# Side-chain replacements in a minibinder against the anti-sigma F factor antagonist

The target was the anti-sigma F factor antagonist of Clostridia, a regulator of sporulation. Its binding site combined helical surfaces with neighbouring loops, and the binder was a helical miniprotein of 79 residues.

Target sequence: MLLNTVTMDGSLVVKVKGELDLLTAETFRNLVERELNRGRAQNLILDMEHVSFIDSSGLGVILGRYRRIREQGGTMAIVGVKPHVKRILELAGIMGIIKIYEETDQALADVN

Starting binder: MKLTTKQLKQLIKEAIEQVDEFNPDQFDKDFDEIQANPTPETKRLHKVAKEFAREAGGPLAAKAAIAFFTAWRLLRRRQ

The predicted pose of the binder on its target:
Amino acid sequence: MLLNTVTMDGSLVVKVKGELDLLTAETFRNLVERELNRGRAQNLILDMEHVSFIDSSGLGVILGRYRRIREQGGTMAIVGVKPHVKRILELAGIMGIIKIYEETDQALADVN
Amino acid sequence: MKLTTKQLKQLIKEAIEQVDEFNPDQFDKDFDEIQANPTPETKRLHKVAKEFAREAGGPLAAKAAIAFFTAWRLLRRRQ
């Protein structure tokens, strides 16, 4: 799993490449938590364009980040979800609480 | 105790039958427990569950992906 972050206009943009599962979830959690603790971003945008697999561990770390962002008054969004990952997010109820966009620019415009 | 791969697949099938929707509140508790000290058999179950989800396709693949923690709870009850 590869993770890249950038802060843009008060939003932390996290790009994930690979899998969000039992083996990678804690690394993702720790990185995002560290970046948010710097206090430079109120919103979180998760770019999943290159995510190939997600399971209940990955869903949990996504939901934990959603709770953290909501508690600080921000907005969380997801970008670039491939069809097989989108189906997992739908079954998990994520679509009812986190809005999904095709591209990062769309999410940035909406969370600000 | 070591379960066979066939027995682990059966646990996953049982977990899929029990899961209809993801429960985020129960998940946080399970996630913290699993991550604190994952056993070798928990790691084996995860590997088998992941392979099952990738092979299944369609709606069954999605259910298998979210059923891992339910399968893990079933594994613990047998120990």
């Amino acid at each position: 799993m590869l993770l890249n972050t950038v802060t843009m206009d008060g939003s932390l943009v996290v790009k994930v490449k690979g899998e969000l599962d039992l083996l990678t979830a804690e690394t993702f959690r720790n990185l995002v938590e560290r970046e948010l603790n710097r206090g430079r971003a109120q919103n979180l945008i998760l770019d999943m364009e290159h995510v190939s697999f997600i399971d209940s561990s990955g869903l949990g770390v996504i939901l934990g980040r959603y709770r953290r962002i909501r508690e600080q008054g921000g907005t969380m969004a997801i970008v670039g979800v491939k069809p097989h990952v989108k189906r997992i997010l739908e079954l998990a109820g994520i679509m009812g609480i986190i809005k999904i966009y095709e591209e990062t620019d769309q999410a940035l415009a909406d969370v600000n | 105790m070591k379960l066979t791969t066939k027995q682990l697949k059966q646990l996953i099938k049982e977990a899929i039958e029990q899961v209809d929707e993801f429960n985020p509140d129960q998940f946080d508790k399970d996630f913290d427990e699993i991550q604190a000290n994952p056993t070798p058999e928990t790691k084996r179950l995860h590997k088998v569950a992941k392979e099952f989800a990738r092979e299944a396709g369609g709606p069954l693949a999605a259910k298998a992906a979210i059923a891992f923690f339910t399968a893990w709870r079933l594994l613990r009850r047998r120990q």

On the target, the helices contributed Ser56, Ser57, Leu59, Leu63, Arg67, Arg87, Ile88 and Leu91, among others, while the loops supplied Glu19, Asp21, Leu22, Phe53 and Asp55. No binder was made or assayed; all structures and outcomes were computed. Each trial modified the working design, meaning the best obtained up to that point.

## Trial 1: H46Q+F68H

The interaction made by H46Q+F68H was predicted to be weaker than that of the working design, initially the starting binder. Binder His46, in helix 3, had rested against target Asp21 and Leu22 and hydrogen-bonded to Asp55, while Phe68, in helix 4, also met Leu22. The variant could not be placed reliably, leaving its contacts unknown. Disturbing both partners of Leu22 may have been costly.

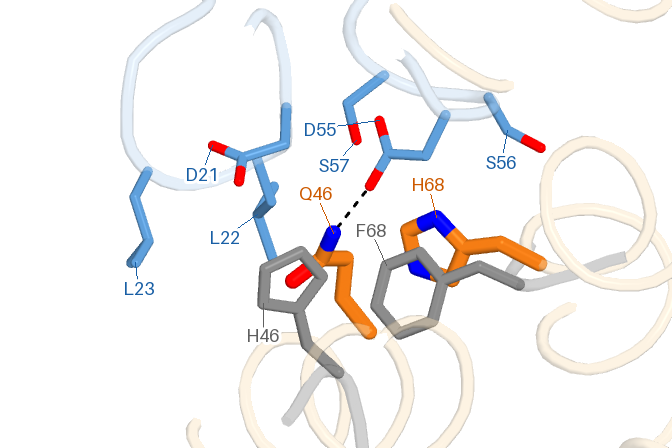
H46Q+F68H near target Asp21, Leu22 and Asp55, with old side chains gray, new ones orange and target residues blue. Each close-up shows one of several predicted models, with close polar atoms joined by dashes; the text follows the consensus of the predictions, so the two can differ.

## Trial 2: F22I+I34V

Applied to the working design, F22I+I34V was neutral for predicted binding and was not kept. The binder's loop residue Phe22 had lain against target Leu59, Leu63 and Ala92, whereas isoleucine only grazed Leu91 and Ala92. Binder position 34 brushed target Leu22 before and after. Binder Phe27 gained contact with target Leu59, perhaps compensating.

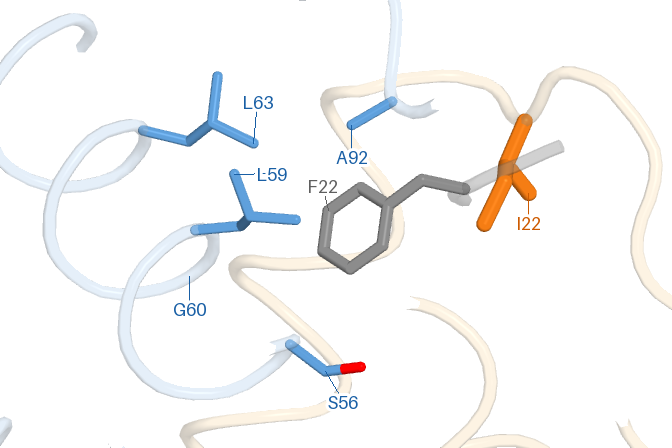
F22I beside target Leu59, Leu63 and Ala92.

## Trial 3: F27I

F27I tightened the binder's modelled hold and was carried forward. In helix 2, phenylalanine had leaned on the target's polar Ser56, whereas isoleucine met Leu63. Pairing two aliphatic side chains plausibly buried nonpolar surface more effectively. Binder His46 also gained a hydrogen bond to target Asp21, although binder Lys63 left target Leu91.

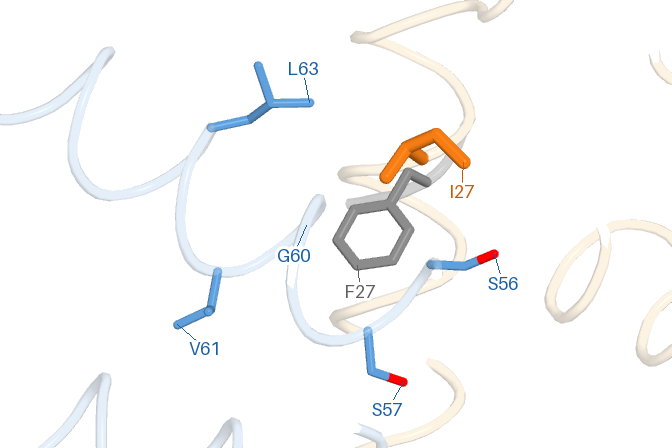
F27I near target Ser56 and Leu63.

## Trial 4: A62Y+A65D

Against the working design, A62Y+A65D lost heavily on predicted affinity. Both alanines lay in binder helix 4: Ala62 against target Arg87 and Ile88, and Ala65 against Phe53 and Ile88, with a backbone hydrogen bond to Ser56. No trustworthy arrangement emerged for the variant. A bulky ring could have crowded the interface, and a carboxylate would have been poorly solvated among nonpolar neighbours.

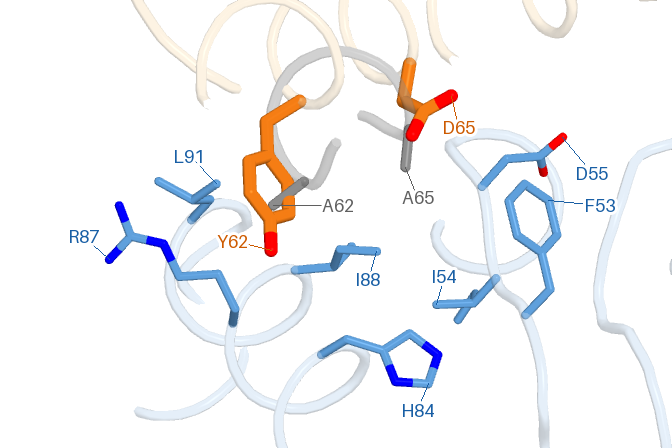
A62Y+A65D among target Phe53, Arg87 and Ile88.

## Trial 5: R54N+A65V

R54N+A65V was classed as reducing predicted affinity. Binder Arg54, in helix 3, had formed a salt bridge with target Glu19; the shorter, neutral asparagine merely skimmed Phe53. Val65 retained alanine's neighbours and added target Asp55, but binder Ala62 and Phe68 lost target Arg87 and Leu22, respectively. Either the missing charge or displacement by the branched valine could have been responsible.

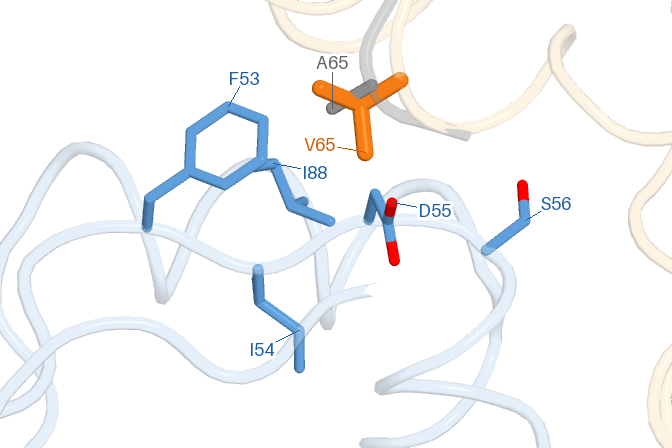
A65V beside target Phe53, Asp55 and Ile88.

## Trial 6: I27Q+F69S

I27Q+F69S tended to worsen modelled binding. Binder Gln27 gave up isoleucine's contact with target Leu63 and hydrogen-bonded to the Ser56 backbone instead. In helix 4, Ser69 kept a backbone hydrogen bond to target Ser56 but lacked the ring's contacts with Ser56 and Ser57. Binder residues 66 and 68 also lost their backbone bonds to Ser56. Losing the nonpolar contact at position 27 was a plausible, though unisolated, cause.

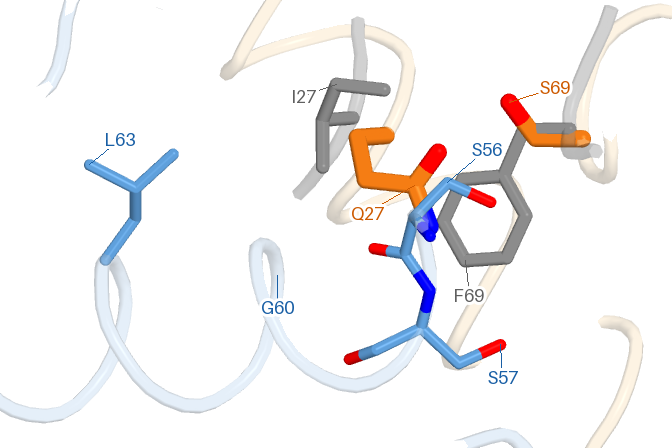
I27Q+F69S near target Ser56, Ser57 and Leu63.

## Trial 7: D28E+P59E

With D28E+P59E, the predicted interaction gained strength, and both replacements were retained. Binder Glu28, in helix 2, preserved aspartate's salt bridge with target Arg67 and reached Gly64. Early in helix 4, Pro59 had scarcely met target Arg87, whereas glutamate formed a salt bridge with it. Long acidic side chains thus appeared to suit both arginines.

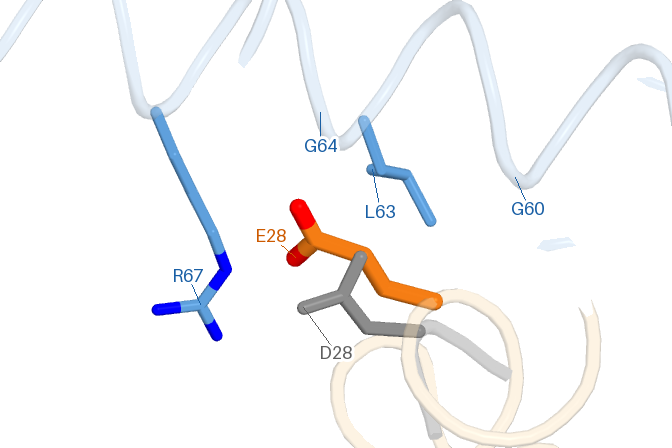
D28E beside target Gly64 and Arg67.

## Trial 8: F31Y+A62L

Introducing F31Y+A62L strongly disfavored predicted binding. Binder Phe31, in helix 2, had nestled among target Ala25, Arg29, Ser57 and Val61; tyrosine lost Val61 but hydrogen-bonded to Glu26. Binder Leu62 extended beyond target Arg87 to Ile88 and Leu91, while Ala65 lost its contact with Ile88. The added contacts may have come at the expense of a close fit.

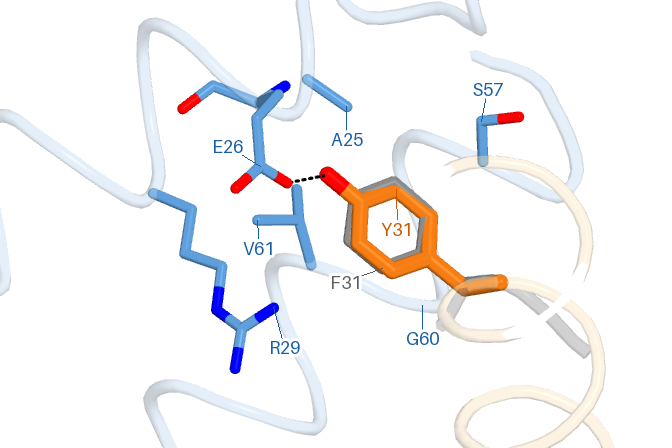
F31Y among target Ala25, Glu26, Arg29 and Val61.

## Trial 9: E59R+A62L

E59R+A62L left the modelled hold much looser. Binder Arg59 replaced the salt bridge to target Arg87 with a glancing contact between like charges. Leu62 lay against target Leu91 and Ala92 rather than Arg87, and binder Ala65 lost target Phe53 and Asp55. Charge reversal and added bulk probably shifted helix 4, although their shares could not be separated.

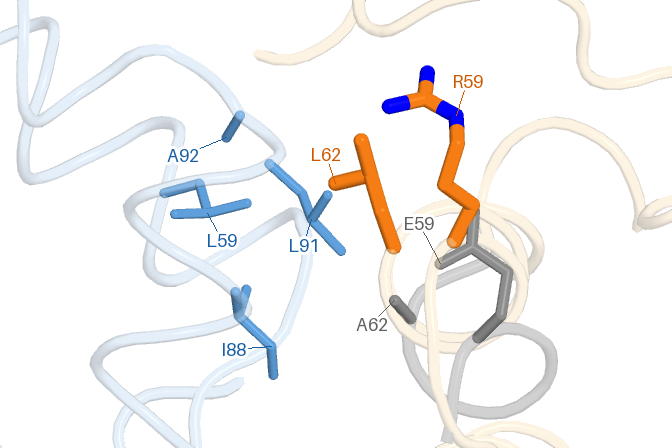
E59R+A62L near target Ile88, Leu91 and Ala92, with the old binder overlaid on the new pose.

## Trial 10: I66V+A67G

I66V+A67G surpassed the working design in predicted affinity and took its place. Binder Ile66 had contacted target Leu59 and Leu91; valine met Ile88, Leu91 and Ala92 and kept the backbone bond to Ser56. Binder position 67 only brushed target Ser56, whether alanine or glycine. Smaller side chains may have let helix 4 settle better on this nonpolar patch.

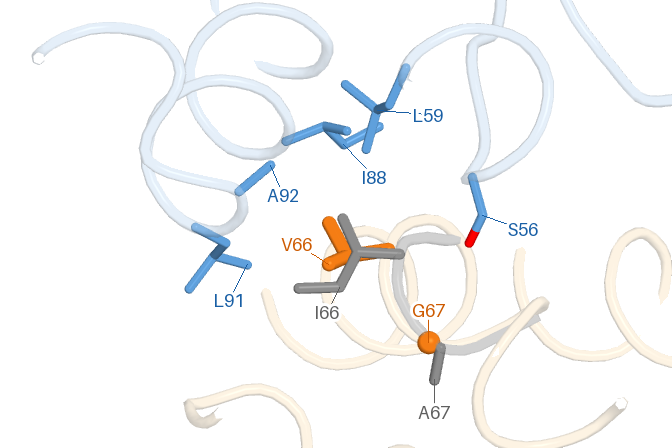
I66V+A67G near target Ser56, Leu59, Ile88, Leu91 and Ala92.

## Trial 11: A49L+F69G

A49L+F69G ranked as enhancing computed affinity and was adopted. In binder helix 3, Ala49 had made no persistent target contact, and leucine only just reached Phe53. Gly69 shed the ring's contacts with target Ser56 and Ser57 but kept the backbone bond. Elsewhere, binder Pro24 gained target Gly93 and Ile97, and Ile27 gained Ser56, while a few other contacts lapsed. The binder may have reseated, but the local contacts did not explain the improvement, particularly as serine at position 69 had accompanied a decline.

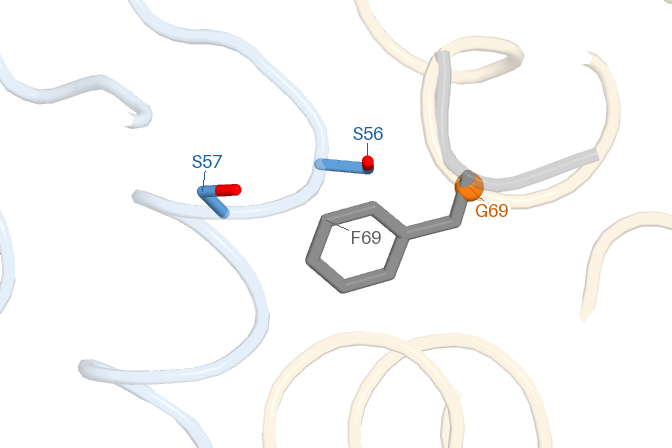
F69G beside target Ser56 and Ser57.

## Trial 12: K50R

K50R left predicted binding about the same, so lysine stayed. At this position in binder helix 3, both residues formed salt bridges with target Glu19 and Asp21 and lay against Phe53. Either long, positive side chain apparently served the acidic loop.

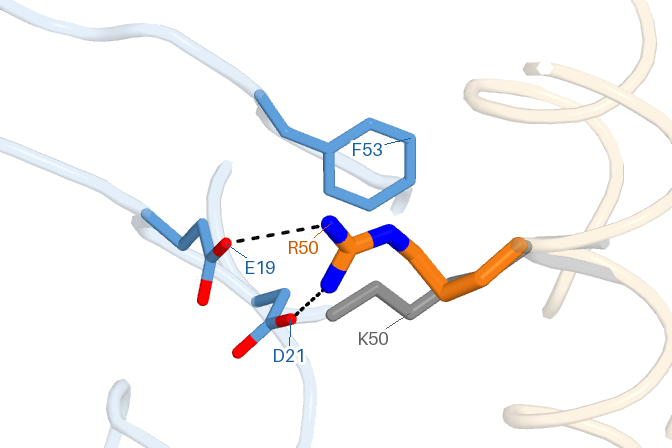
K50R among target Glu19, Asp21 and Phe53.

## Trial 13: D20P+A65L

The modelled interaction of D20P+A65L lost much of the working design's strength. Binder Asp20, in helix 1, had lacked a stable target contact, and proline only grazed Leu91. Leu65 kept alanine's target partners, Phe53, Asp55, Ser56 and Ile88, while binder Pro24 lost target Ile97. These contacts hardly accounted for so large a decline; backbone strain from proline or crowding by leucine remained possible.

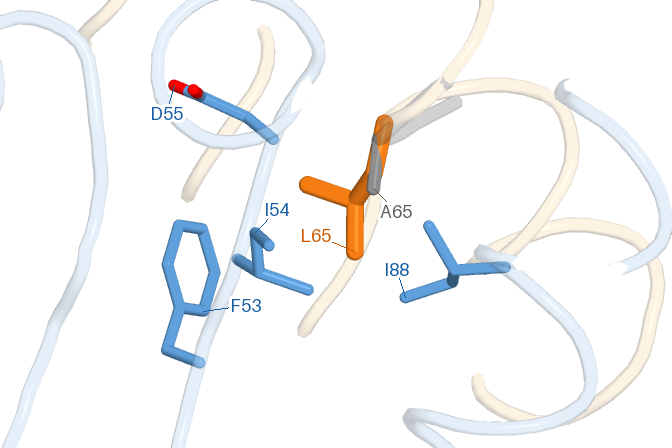
A65L against target Phe53, Asp55 and Ile88.

## Trial 14: E28R+K50H

On the working design, E28R+K50H was predicted to disfavor binding sharply. Binder Arg28 still touched target Leu63 but brought a positive charge close to Arg67, formerly a salt-bridge partner. Binder His50, shorter than lysine and largely neutral, met target Glu19 and Phe53 but formed neither of lysine's salt bridges. Charge pairing was therefore lost at two places, a likely source of the decline.

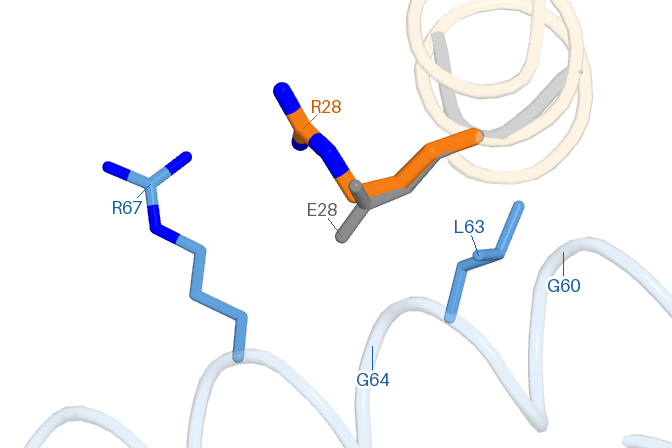
E28R beside target Leu63 and Arg67.

## Trial 15: E28Q+A65N

E28Q+A65N loosened the computed hold on the target. Binder Gln28 preserved the contact with target Leu63 but, being uncharged, lost the Arg67 salt bridge. Asn65 retained alanine's contacts while placing a polar amide beside target Phe53 and Ile88. Either could have contributed.

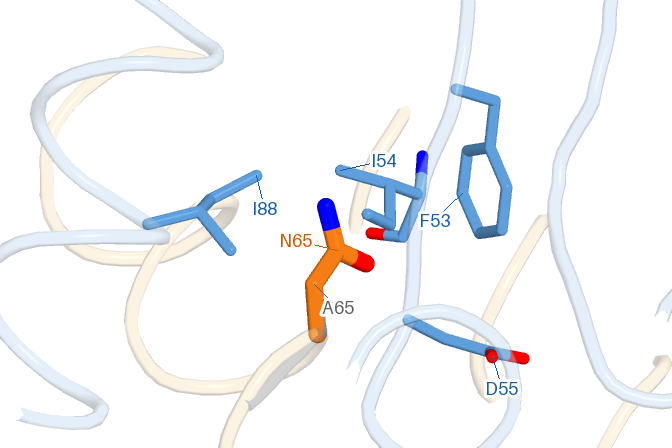
A65N near target Phe53, Asp55 and Ile88.

## Trial 16: I34T+E59M

I34T+E59M fell behind the working design on predicted affinity. Binder Thr34, in helix 2, remained peripheral, skimming target Leu22 and now Ser57. Met59 lay along target Arg87 and Leu91 without glutamate's salt bridge, and binder Pro24 lost target Gly93 and Ile97. Nonpolar contact seemed an inadequate substitute for the charge pair.

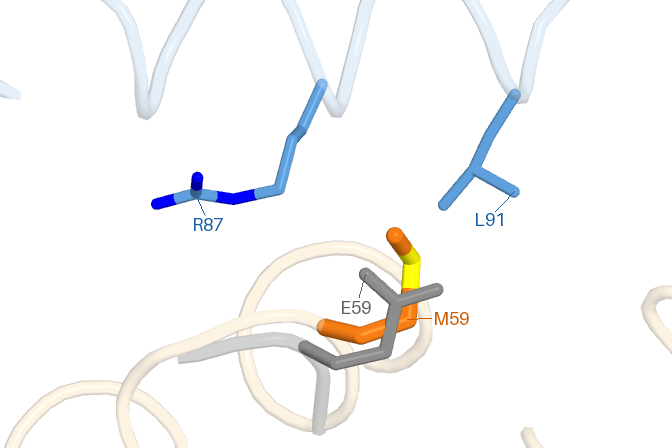
E59M beside target Arg87 and Leu91.

## What the target asked of a binder

The best design came from trial 11 and carried F27I+D28E+A49L+P59E+I66V+A67G+F69G. Its predicted binding was far better than the starting binder's, and its interface was modelled with confidence.

Final binder: MKLTTKQLKQLIKEAIEQVDEFNPDQIEKDFDEIQANPTPETKRLHKVLKEFAREAGGELAAKAAVGFGTAWRLLRRRQ

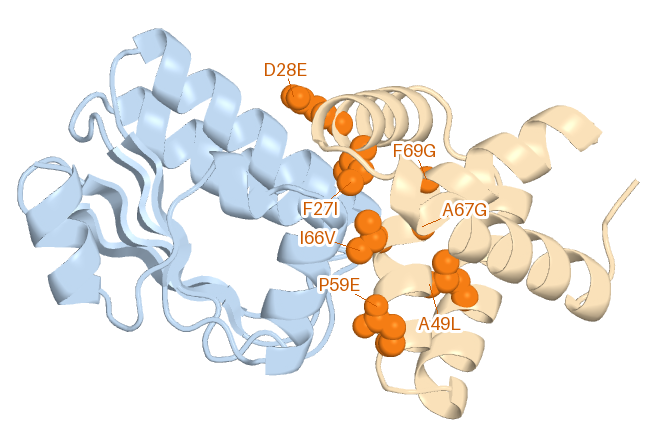
The final complex, with the target pale blue, the binder pale orange and side chains differing from the start as orange spheres.

The predictions favored compact nonpolar residues on the target's helices: binder Ile27 against Leu59, Leu63 and Ala92, and binder Val66 against Leu59, Ile88, Leu91 and Ala92. Only F27I improved the design as a lone replacement. Binder Pro24 and Phe31 extended this surface, while His46 and Phe68 covered target Leu22.

They also favored complementary charges: glutamate at binder positions 28 and 59, facing target Arg67 and Arg87, and lysine or arginine at position 50, facing Glu19 and Asp21. Along helix 4, they favored alanine at 62 and 65 and accommodated glycine at 67 and 69, with the backbone hydrogen-bonded to target Ser56.

The replacements to avoid, on these predictions, were those that neutralized or reversed the three charges, made position 27 polar, or enlarged position 62 or 65. Every such variant fared worse, although each carried a second replacement that may have shared the responsibility.